# Shaping a minibinder for a MoaD family protein

The binder covers a mixed surface on a MoaD family protein from Halanaerobiales. The target's strands supply a hydrophobic patch of tyrosine, isoleucine, leucine and phenylalanine. Around it lie a lysine, a pair of histidines and loops rich in glycine and serine.

Target sequence: MALIVKFYSLFKINLKSPGVEYELEGETTISKLIKKLDQDFDGYFSQKLLESDGSIAPGSIILVNGHNVIHLEGLETKIDNQDTVTLFPPSAGG

The starting design, a helical minibinder of 94 residues: QRYIERLARYIRRYAKIIRKIRKKIRKAYEAGDKKIFKYLSDLIKLLRREFPYLENYIENLEEIRAQLKANPDDVSEDELDAFIAAALDGIENQ

Computed backbone of the complex, before any changes:
Amino acid sequence: MALIVKFYSLFKINLKSPGVEYELEGETTISKLIKKLDQDFDGYFSQKLLESDGSIAPGSIILVNGHNVIHLEGLETKIDNQDTVTLFPPSAGG
Amino acid sequence: QRYIERLARYIRRYAKIIRKIRKKIRKAYEAGDKKIFKYLSDLIKLLRREFPYLENYIENLEEIRAQLKANPDDVSEDELDAFIAAALDGIENQ
């Protein structure tokens, strides 16, 4: 049983990876997941997904089981094993 | 109250149209049909016209369309369909 994190678009291409799986010790949040991803990917995900004030970057898309977290509890949206988190980076303009 | 009801009918109408385009995209992808680019362009135009506040979804759809043209093996059907479903969810939960 694992939390599935899917990397789409430039995340998938640049990291040459479709995603990662984490076995959680219990319920966590999107905020904590991004910190875990930063540890594993040298700060790459917070750089792309968050503004400097810690809010979600306007062009990024974070889905929990297909639902954008901006329609849930944002970075405090709760996740656990067997959930799927999908990450799209902000696209470059144009 | 009447504004809310009118908005709900507007959203339901366009959600039905988007679901039809989603099905056409899925069928075209499975068949290797070049009409998929027309269907993606139709979807992008509709979103820009009727739901411009979904700019991050629109920009990502444009990037997915470009990737599908350049490197079709880099865009899975599941990635494309999940993204369209997420955009539809964003419309229906506004």
């Amino acid at each position: 049983m694992a939390l599935i994190v899917k990397f789409y678009s430039l995340f998938k291409i640049n990291l040459k990876s479709p995603g990662v799986e984490y076995e959680l010790e219990g319920e966590t949040t999107i905020s904590k997941l991004i910190k875990k991803l930063d540890q594993d990917f040298d700060g790459y995900f917070s750089q792309k997904l968050l503004e400097s004030d810690g809010s979600i970057a306007p062009g990024s898309i974070i889905l929990v089981n297909g639902h954008n977290v901006i329609h849930l509890e944002g970075l405090e949206t709760k996740i656990d094993n067997q959930d799927t988190v999908t990450l799209f980076p902000p696209s470059a303009g144009g | 109250q009447r504004y809310i009801e009118r908005l709900a009918r507007y959203i339901r109408r366009y959600a039905k149209i988007i679901r039809k385009i989603r099905k056409k995209i899925r069928k075209a992808y499975e068949a290797g049909d070049k009409k998929i680019f027309k269907y993606l362009s139709d979807l992008i135009k509709l979103l820009r016209r009727e739901f411009p506040y979904l700019e991050n979804y629109i920009e990502n759809l444009e990037e997915i369309r470009a990737q599908l043209k350049a490197n079709p093996d880099d865009v899975s059907e599941d990635e494309l369909d999940a993204f369209i479903a997420a955009a539809l969810d964003g419309i229906e939960n506004q």

The binder meets this surface mainly with helices 3 and 4 and the loop between them. Every structure and every effect on binding described here comes from a computer model, and none is measured. Each mutant is made from the best design so far and compared with it. Substitutions are always in the binder, and target residues are identified as such.

Mutant 1. What comes of changing glutamate 59 to glycine, alanine 86 to valine and aspartate 89 to phenylalanine? Glu59, in helix 3, grazes target Ser91. In helix 4, Ala86 rests on target Leu63, and Asp89 lies against target His67 and hydrogen-bonds to it. Result: Predicted binding is reduced. The model cannot place the binder with confidence. A lost hydrogen bond, crowding at position 86 or a helix loosened by glycine could each contribute.

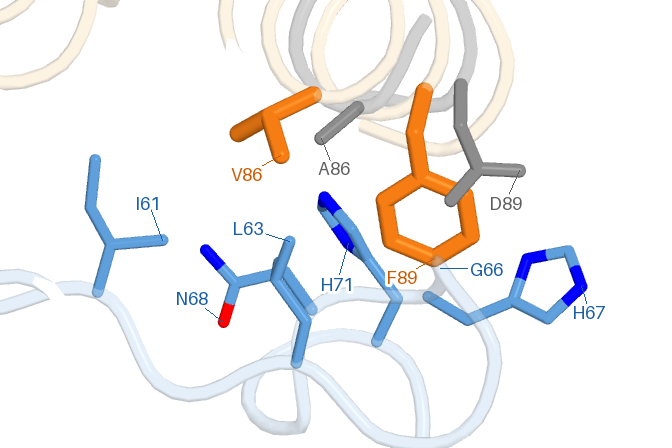
Aspartate 89 to phenylalanine and alanine 86 to valine, overlaid on the earlier pose near target Leu63 and His67, with old side chains gray, new ones orange and target residues blue. Here and below, any dashes link polar atoms that lie close in one sampled model; the text counts only contacts that most of the models share.

Mutant 2. How does the design respond to glutamine 67 to glutamate plus glycine 90 to valine? Gln67, in helix 3, only brushes target Ile13, as Gly90 in helix 4 does target His71. Result: The mutant ranks lower. No reliable complex emerges, and such faint original contacts do not explain the loss.

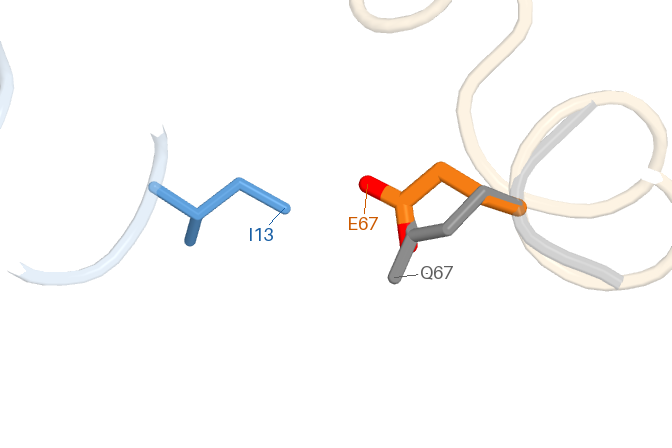
Glutamine 67 to glutamate beside target Ile13, overlaid on the earlier pose.

Mutant 3. What about arginine 6 to leucine, lysine 35 to alanine and glutamate 79 to leucine? The first two, in helices 1 and 2, have no lasting contact with the target. Glu79, in helix 4, lies against target Tyr8, hydrogen-bonds to the backbone of target Ser9 and forms a salt bridge with target Lys12. Result: Predicted affinity falls. The binder's position becomes uncertain. Leucine can make neither of glutamate's polar interactions, a plausible cause, though the other substitutions may matter too.

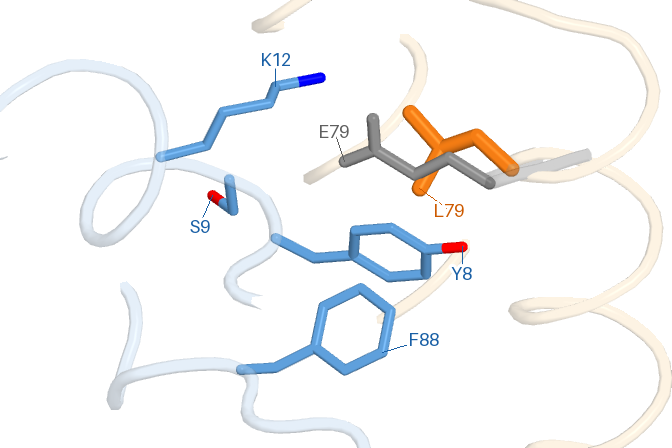
Glutamate 79 to leucine near target Tyr8, Ser9 and Lys12, overlaid on the earlier pose.

Mutant 4. What happens with asparagine 56 to alanine and asparagine 93 to histidine? Asn56, in helix 3, sits against target Gly59, while Asn93, at the end of helix 4, just reaches target His71. Result: Predicted binding is improved, and both substitutions are carried forward. Ala56 touches target Ile61 as well as target Gly59, and His93 settles against target His71. A methyl group may suit the edge of the hydrophobic patch, and a ring offers the target histidine a broader surface, but the two effects cannot be separated.

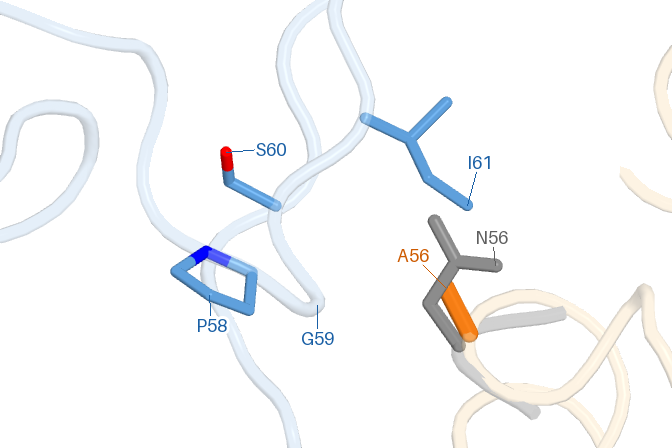
Asparagine 56 to alanine beside target Gly59 and Ile61.

Mutant 5. How do asparagine 60 to phenylalanine and serine 76 to aspartate fare? Asn60, in helix 3, lightly touches a ring of target residues including Gly59, Ile61, Phe88 and Pro89. Ser76, in the loop, skims target Lys12. Result: By the model, this mutant is less likely to bind. It has no dependable placement. Phenylalanine may be too large for the space around position 60, or aspartate may disturb the loop.

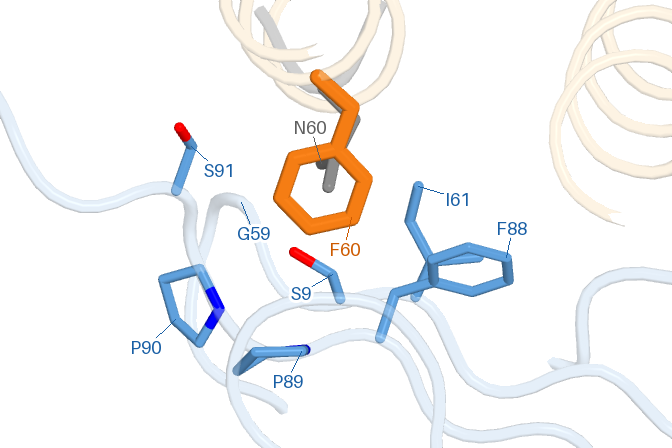
Asparagine 60 to phenylalanine among target Gly59, Ile61, Phe88 and Pro89.

Mutant 6. What follows from aspartate 74 to tyrosine with histidine 93 to serine? Asp74, in the loop, hydrogen-bonds through its backbone to target Lys12, and His93 leans on target His71. Result: Predicted affinity falls sharply. The model is unsure where the binder sits. Serine probably gives up the histidine contact, and a bulky tyrosine could reshape the loop.

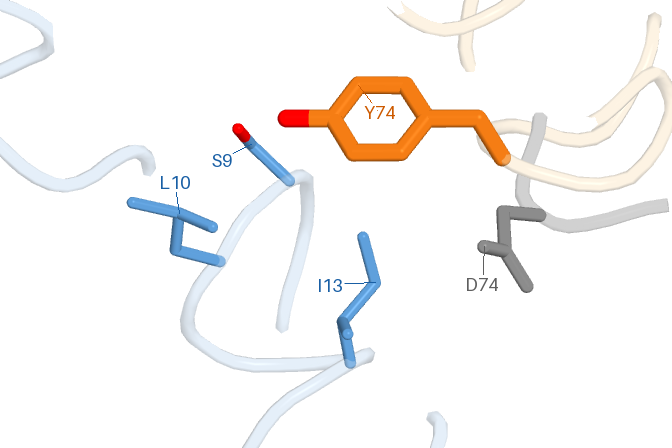
Aspartate 74 to tyrosine near target Ser9, Leu10 and Ile13, overlaid on the earlier pose.

Mutant 7. What does alanine 86 to arginine do on its own? The methyl group of Ala86 rests on target Leu63. Result: The mutant is expected to be a much weaker binder. No convincing complex is found. The likely reason is that a long, charged side chain fits poorly in a close hydrophobic contact. A need for something small would also fit the valine in mutant 1.

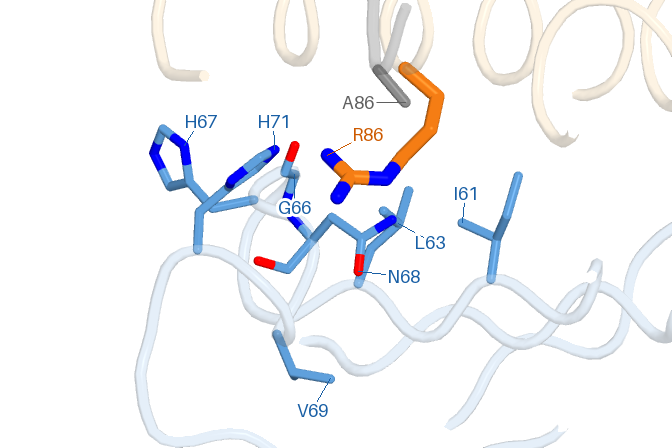
Alanine 86 to arginine near target Ile61, Leu63 and His67, overlaid on the earlier pose.

Mutant 8. Where do alanine 56 to leucine, aspartate 74 to tryptophan and histidine 93 to glutamine lead? Ala56 touches target Gly59 and Ile61, the Asp74 backbone bonds to target Lys12, and His93 meets target His71. Result: The design ranks far lower. Its binding position is unresolved. Added bulk at 56 or 74 could be responsible, as could losing the ring at 93.

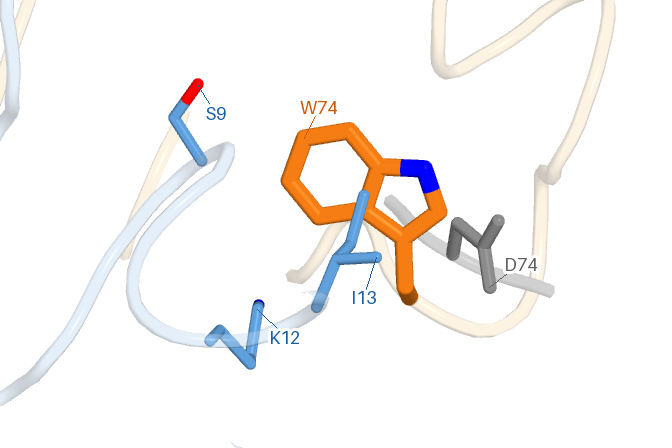
Aspartate 74 to tryptophan beside target Ser9, Lys12 and Ile13.

Mutant 9. What is the effect of phenylalanine 83 to leucine? Phe83, in helix 4, presses on target Ile61 and Phe88 in the hydrophobic patch. Result: Predicted affinity rises greatly, and Leu83 joins the best design so far. Leucine keeps only the contact with target Phe88, but the binder's Asn60 now nestles against target Ile61 and Phe88 and hydrogen-bonds to the backbone of target Gly59. The smaller side chain seems to make room for helix 3 to settle in, so a residue can touch less while the interface gains.

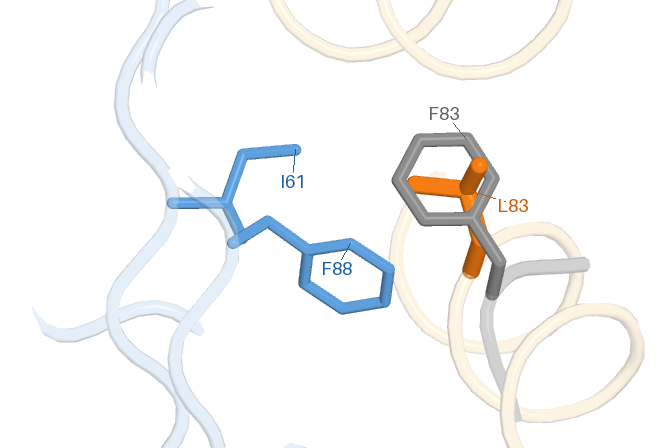
Phenylalanine 83 to leucine beside target Ile61 and Phe88.

Mutant 10. What happens with alanine 56 to asparagine, glutamate 79 to phenylalanine and leucine 83 to tryptophan? Ala56 meets target Gly59 and Ile61, Glu79 engages target Tyr8, Ser9 and Lys12, and Leu83 touches target Phe88. Result: Predicted binding is severely reduced. The model offers no trustworthy arrangement. Phenylalanine cannot form the salt bridge, tryptophan probably crowds the patch, and asparagine reverses an earlier substitution, so the blame may be shared.

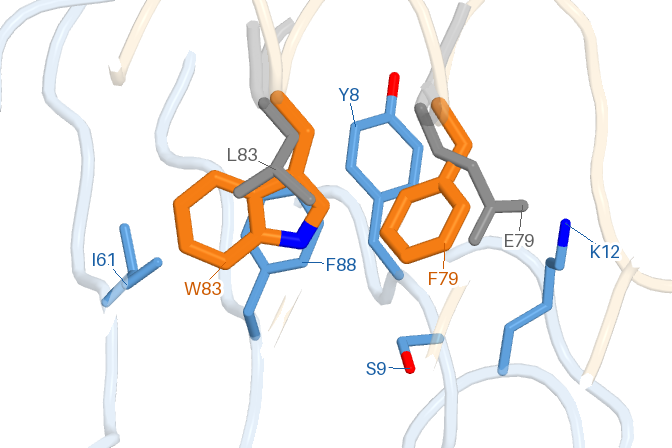
Glutamate 79 to phenylalanine and leucine 83 to tryptophan near target Tyr8, Lys12 and Phe88, overlaid on the earlier pose.

Mutant 11. How does glutamine 67 to histidine fare? In the best design so far, Gln67 hydrogen-bonds to target Ser9 and lies against target Ile13. Result: The model finds this mutant much less likely to bind. His67 still touches target Ile13 but loses the hydrogen bond. Along the same helix, Asn60 lets go of target Gly59 and Ile61, and Glu63 leaves target Leu10. The stiffer ring probably cannot match the reach of glutamine's amide, shifting helix 3.

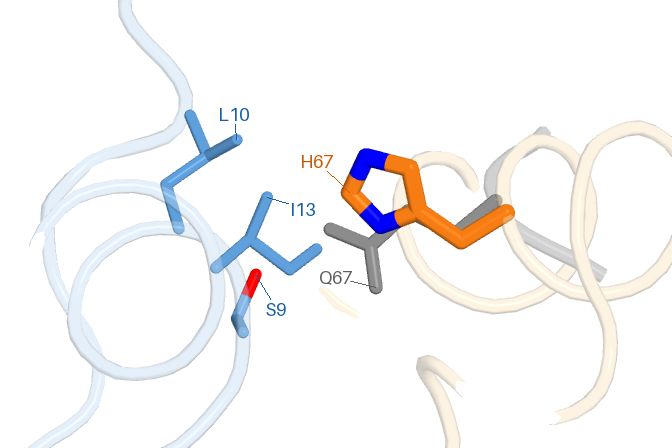
Glutamine 67 to histidine beside target Ser9, Leu10 and Ile13.

Mutant 12. What if glutamine 67 to histidine comes with glycine 90 to alanine? Gln67 contacts target Ser9 and Ile13, while Gly90 scarcely reaches target His71. Result: The pair ranks far lower than the best design so far. Ala90 now rests on target His71 and Asp89 fits more closely against target His67, but helix 3 loses the same contacts as in mutant 11. The gains on helix 4 apparently cannot make up for that.

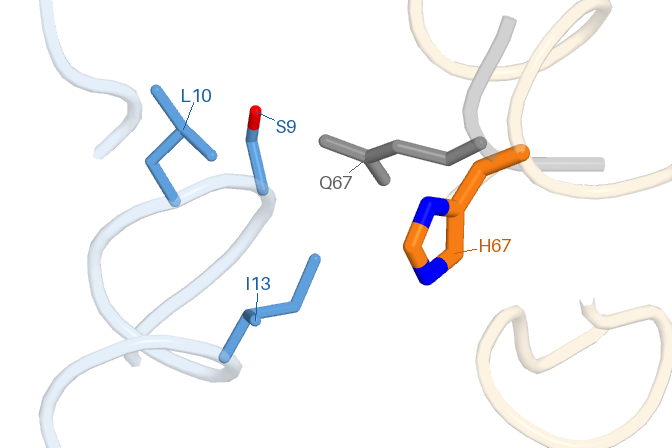
Glutamine 67 to histidine in this mutant, with target Ser9, Leu10 and Ile13.

Mutant 13. How about glutamine 67 to histidine with aspartate 74 to leucine? Both original residues now touch target Ile13. Gln67 also bonds to target Ser9, and the Asp74 backbone to target Lys12. Result: Predicted affinity drops steeply. The binder cannot be placed reliably. His67 produces a large fall by itself, so this says little about Leu74.

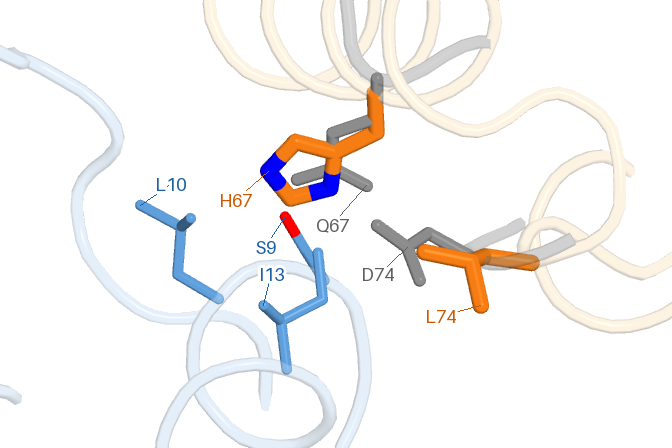
Glutamine 67 to histidine and aspartate 74 to leucine near target Ser9 and Ile13, overlaid on the earlier pose.

Mutant 14. What do glutamate 63 to alanine and glutamine 67 to histidine do together? Glu63 lies against target Leu10 and Ser91, one helical turn from where Gln67 meets target Ser9 and Ile13. Result: A much weaker binder is expected. The modelled complex is too uncertain to read. His67 is again a likely cause, and shortening residue 63 may remove further support from helix 3.

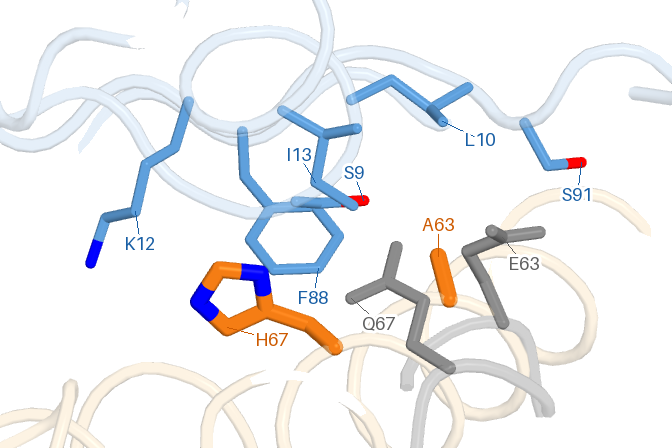
Glutamine 67 to histidine and glutamate 63 to alanine near target Ser9, Leu10, Ile13 and Ser91.

Mutant 15. What comes of aspartate 89 to glutamate? Asp89 hydrogen-bonds to target His67. Result: Predicted binding is greatly reduced. Glu89 keeps the bond and adds close contact with target His67 and His71, yet Asn60 parts from target Gly59 and Ile61, and Glu63 from target Ser91. With the charge unchanged, the extra length is the likely cause, perhaps nudging the binder so that helix 3 fits less well.

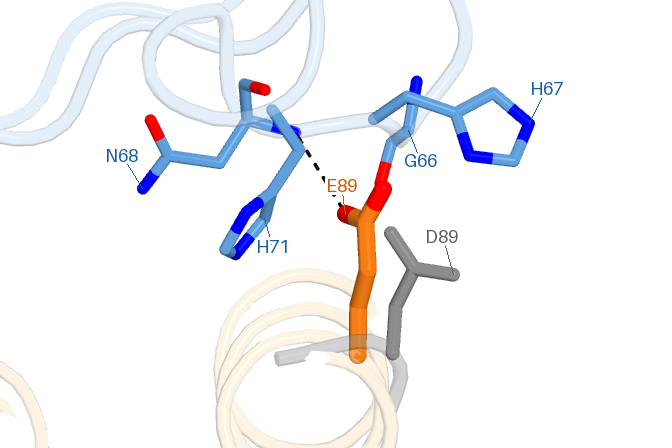
Aspartate 89 to glutamate beside target His67 and His71.

Mutant 16. How does the design respond to tyrosine 53 to serine, glutamate 59 to asparagine and aspartate 74 to leucine? Tyr53, in a loop, has no consistent target contact, and Glu59 only grazes target Gly59 and Ser91. Asp74 touches target Ile13 and bonds through its backbone to target Lys12. Result: The mutant ranks higher, and all three substitutions are kept. Asn59 hydrogen-bonds to the backbone of target Ser91 and lies along target Ser91, Ala92 and Gly93, while Asn60 moves its hydrogen bond from target Gly59 to the backbone of target Pro89. Leu74 preserves the old contacts, and Ser53 stays off the interface. A neutral amide pairing with the target's tail is a plausible explanation, though none of the three is tested alone.

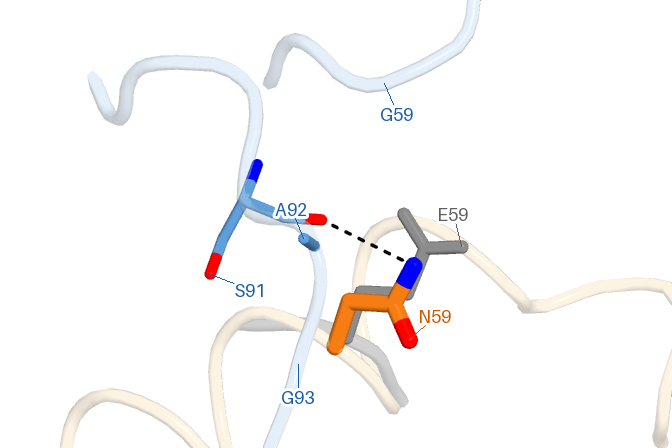
Glutamate 59 to asparagine beside target Ser91, Ala92 and Gly93.

Mutant 16 is the best design overall. It carries Ser53, Ala56, Asn59, Leu74, Leu83 and His93, ranks far higher than the start, and has a confidently predicted interface.

Final sequence: QRYIERLARYIRRYAKIIRKIRKKIRKAYEAGDKKIFKYLSDLIKLLRREFPSLEAYINNLEEIRAQLKANPDLVSEDELDALIAAALDGIEHQ

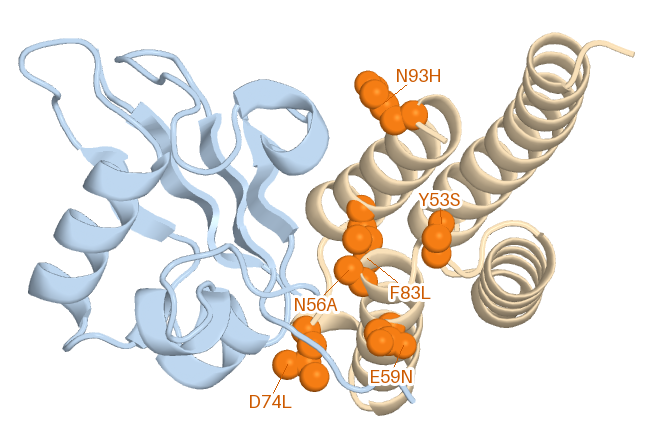
The whole final complex, with the target pale blue, the binder pale orange and side chains that differ from the start as orange spheres.

The predictions favor a binder that covers this target's hydrophobic patch with modest side chains: Leu83 on target Phe88, Ala86 on target Leu63, and Ala56 beside target Ile61. Tyr57, never varied, also covers target Ile61 and hydrogen-bonds to target Asn68.

Around the patch, they favor polar groups of the right reach. On helix 3, the amides of Asn59 and Asn60 bond to the backbone of the target's tail, as does Glu62, while Gln67 bonds to target Ser9 and Glu63 rests on target Leu10. On helix 4, Glu79 pairs with target Lys12, the short Asp89 bonds to target His67, and His93 meets target His71. Position 74 bonds through its backbone and accepts aspartate or leucine.

The clearest things to avoid, by the model, are phenylalanine at 83, arginine at 86, histidine at 67 and glutamate at 89. Aromatic rings at 60 or 74 and hydrophobic residues at 79 also look unfavorable, though they appear only alongside other substitutions. Above all, the predictions favor keeping helix 3 seated against the target over adding contacts elsewhere.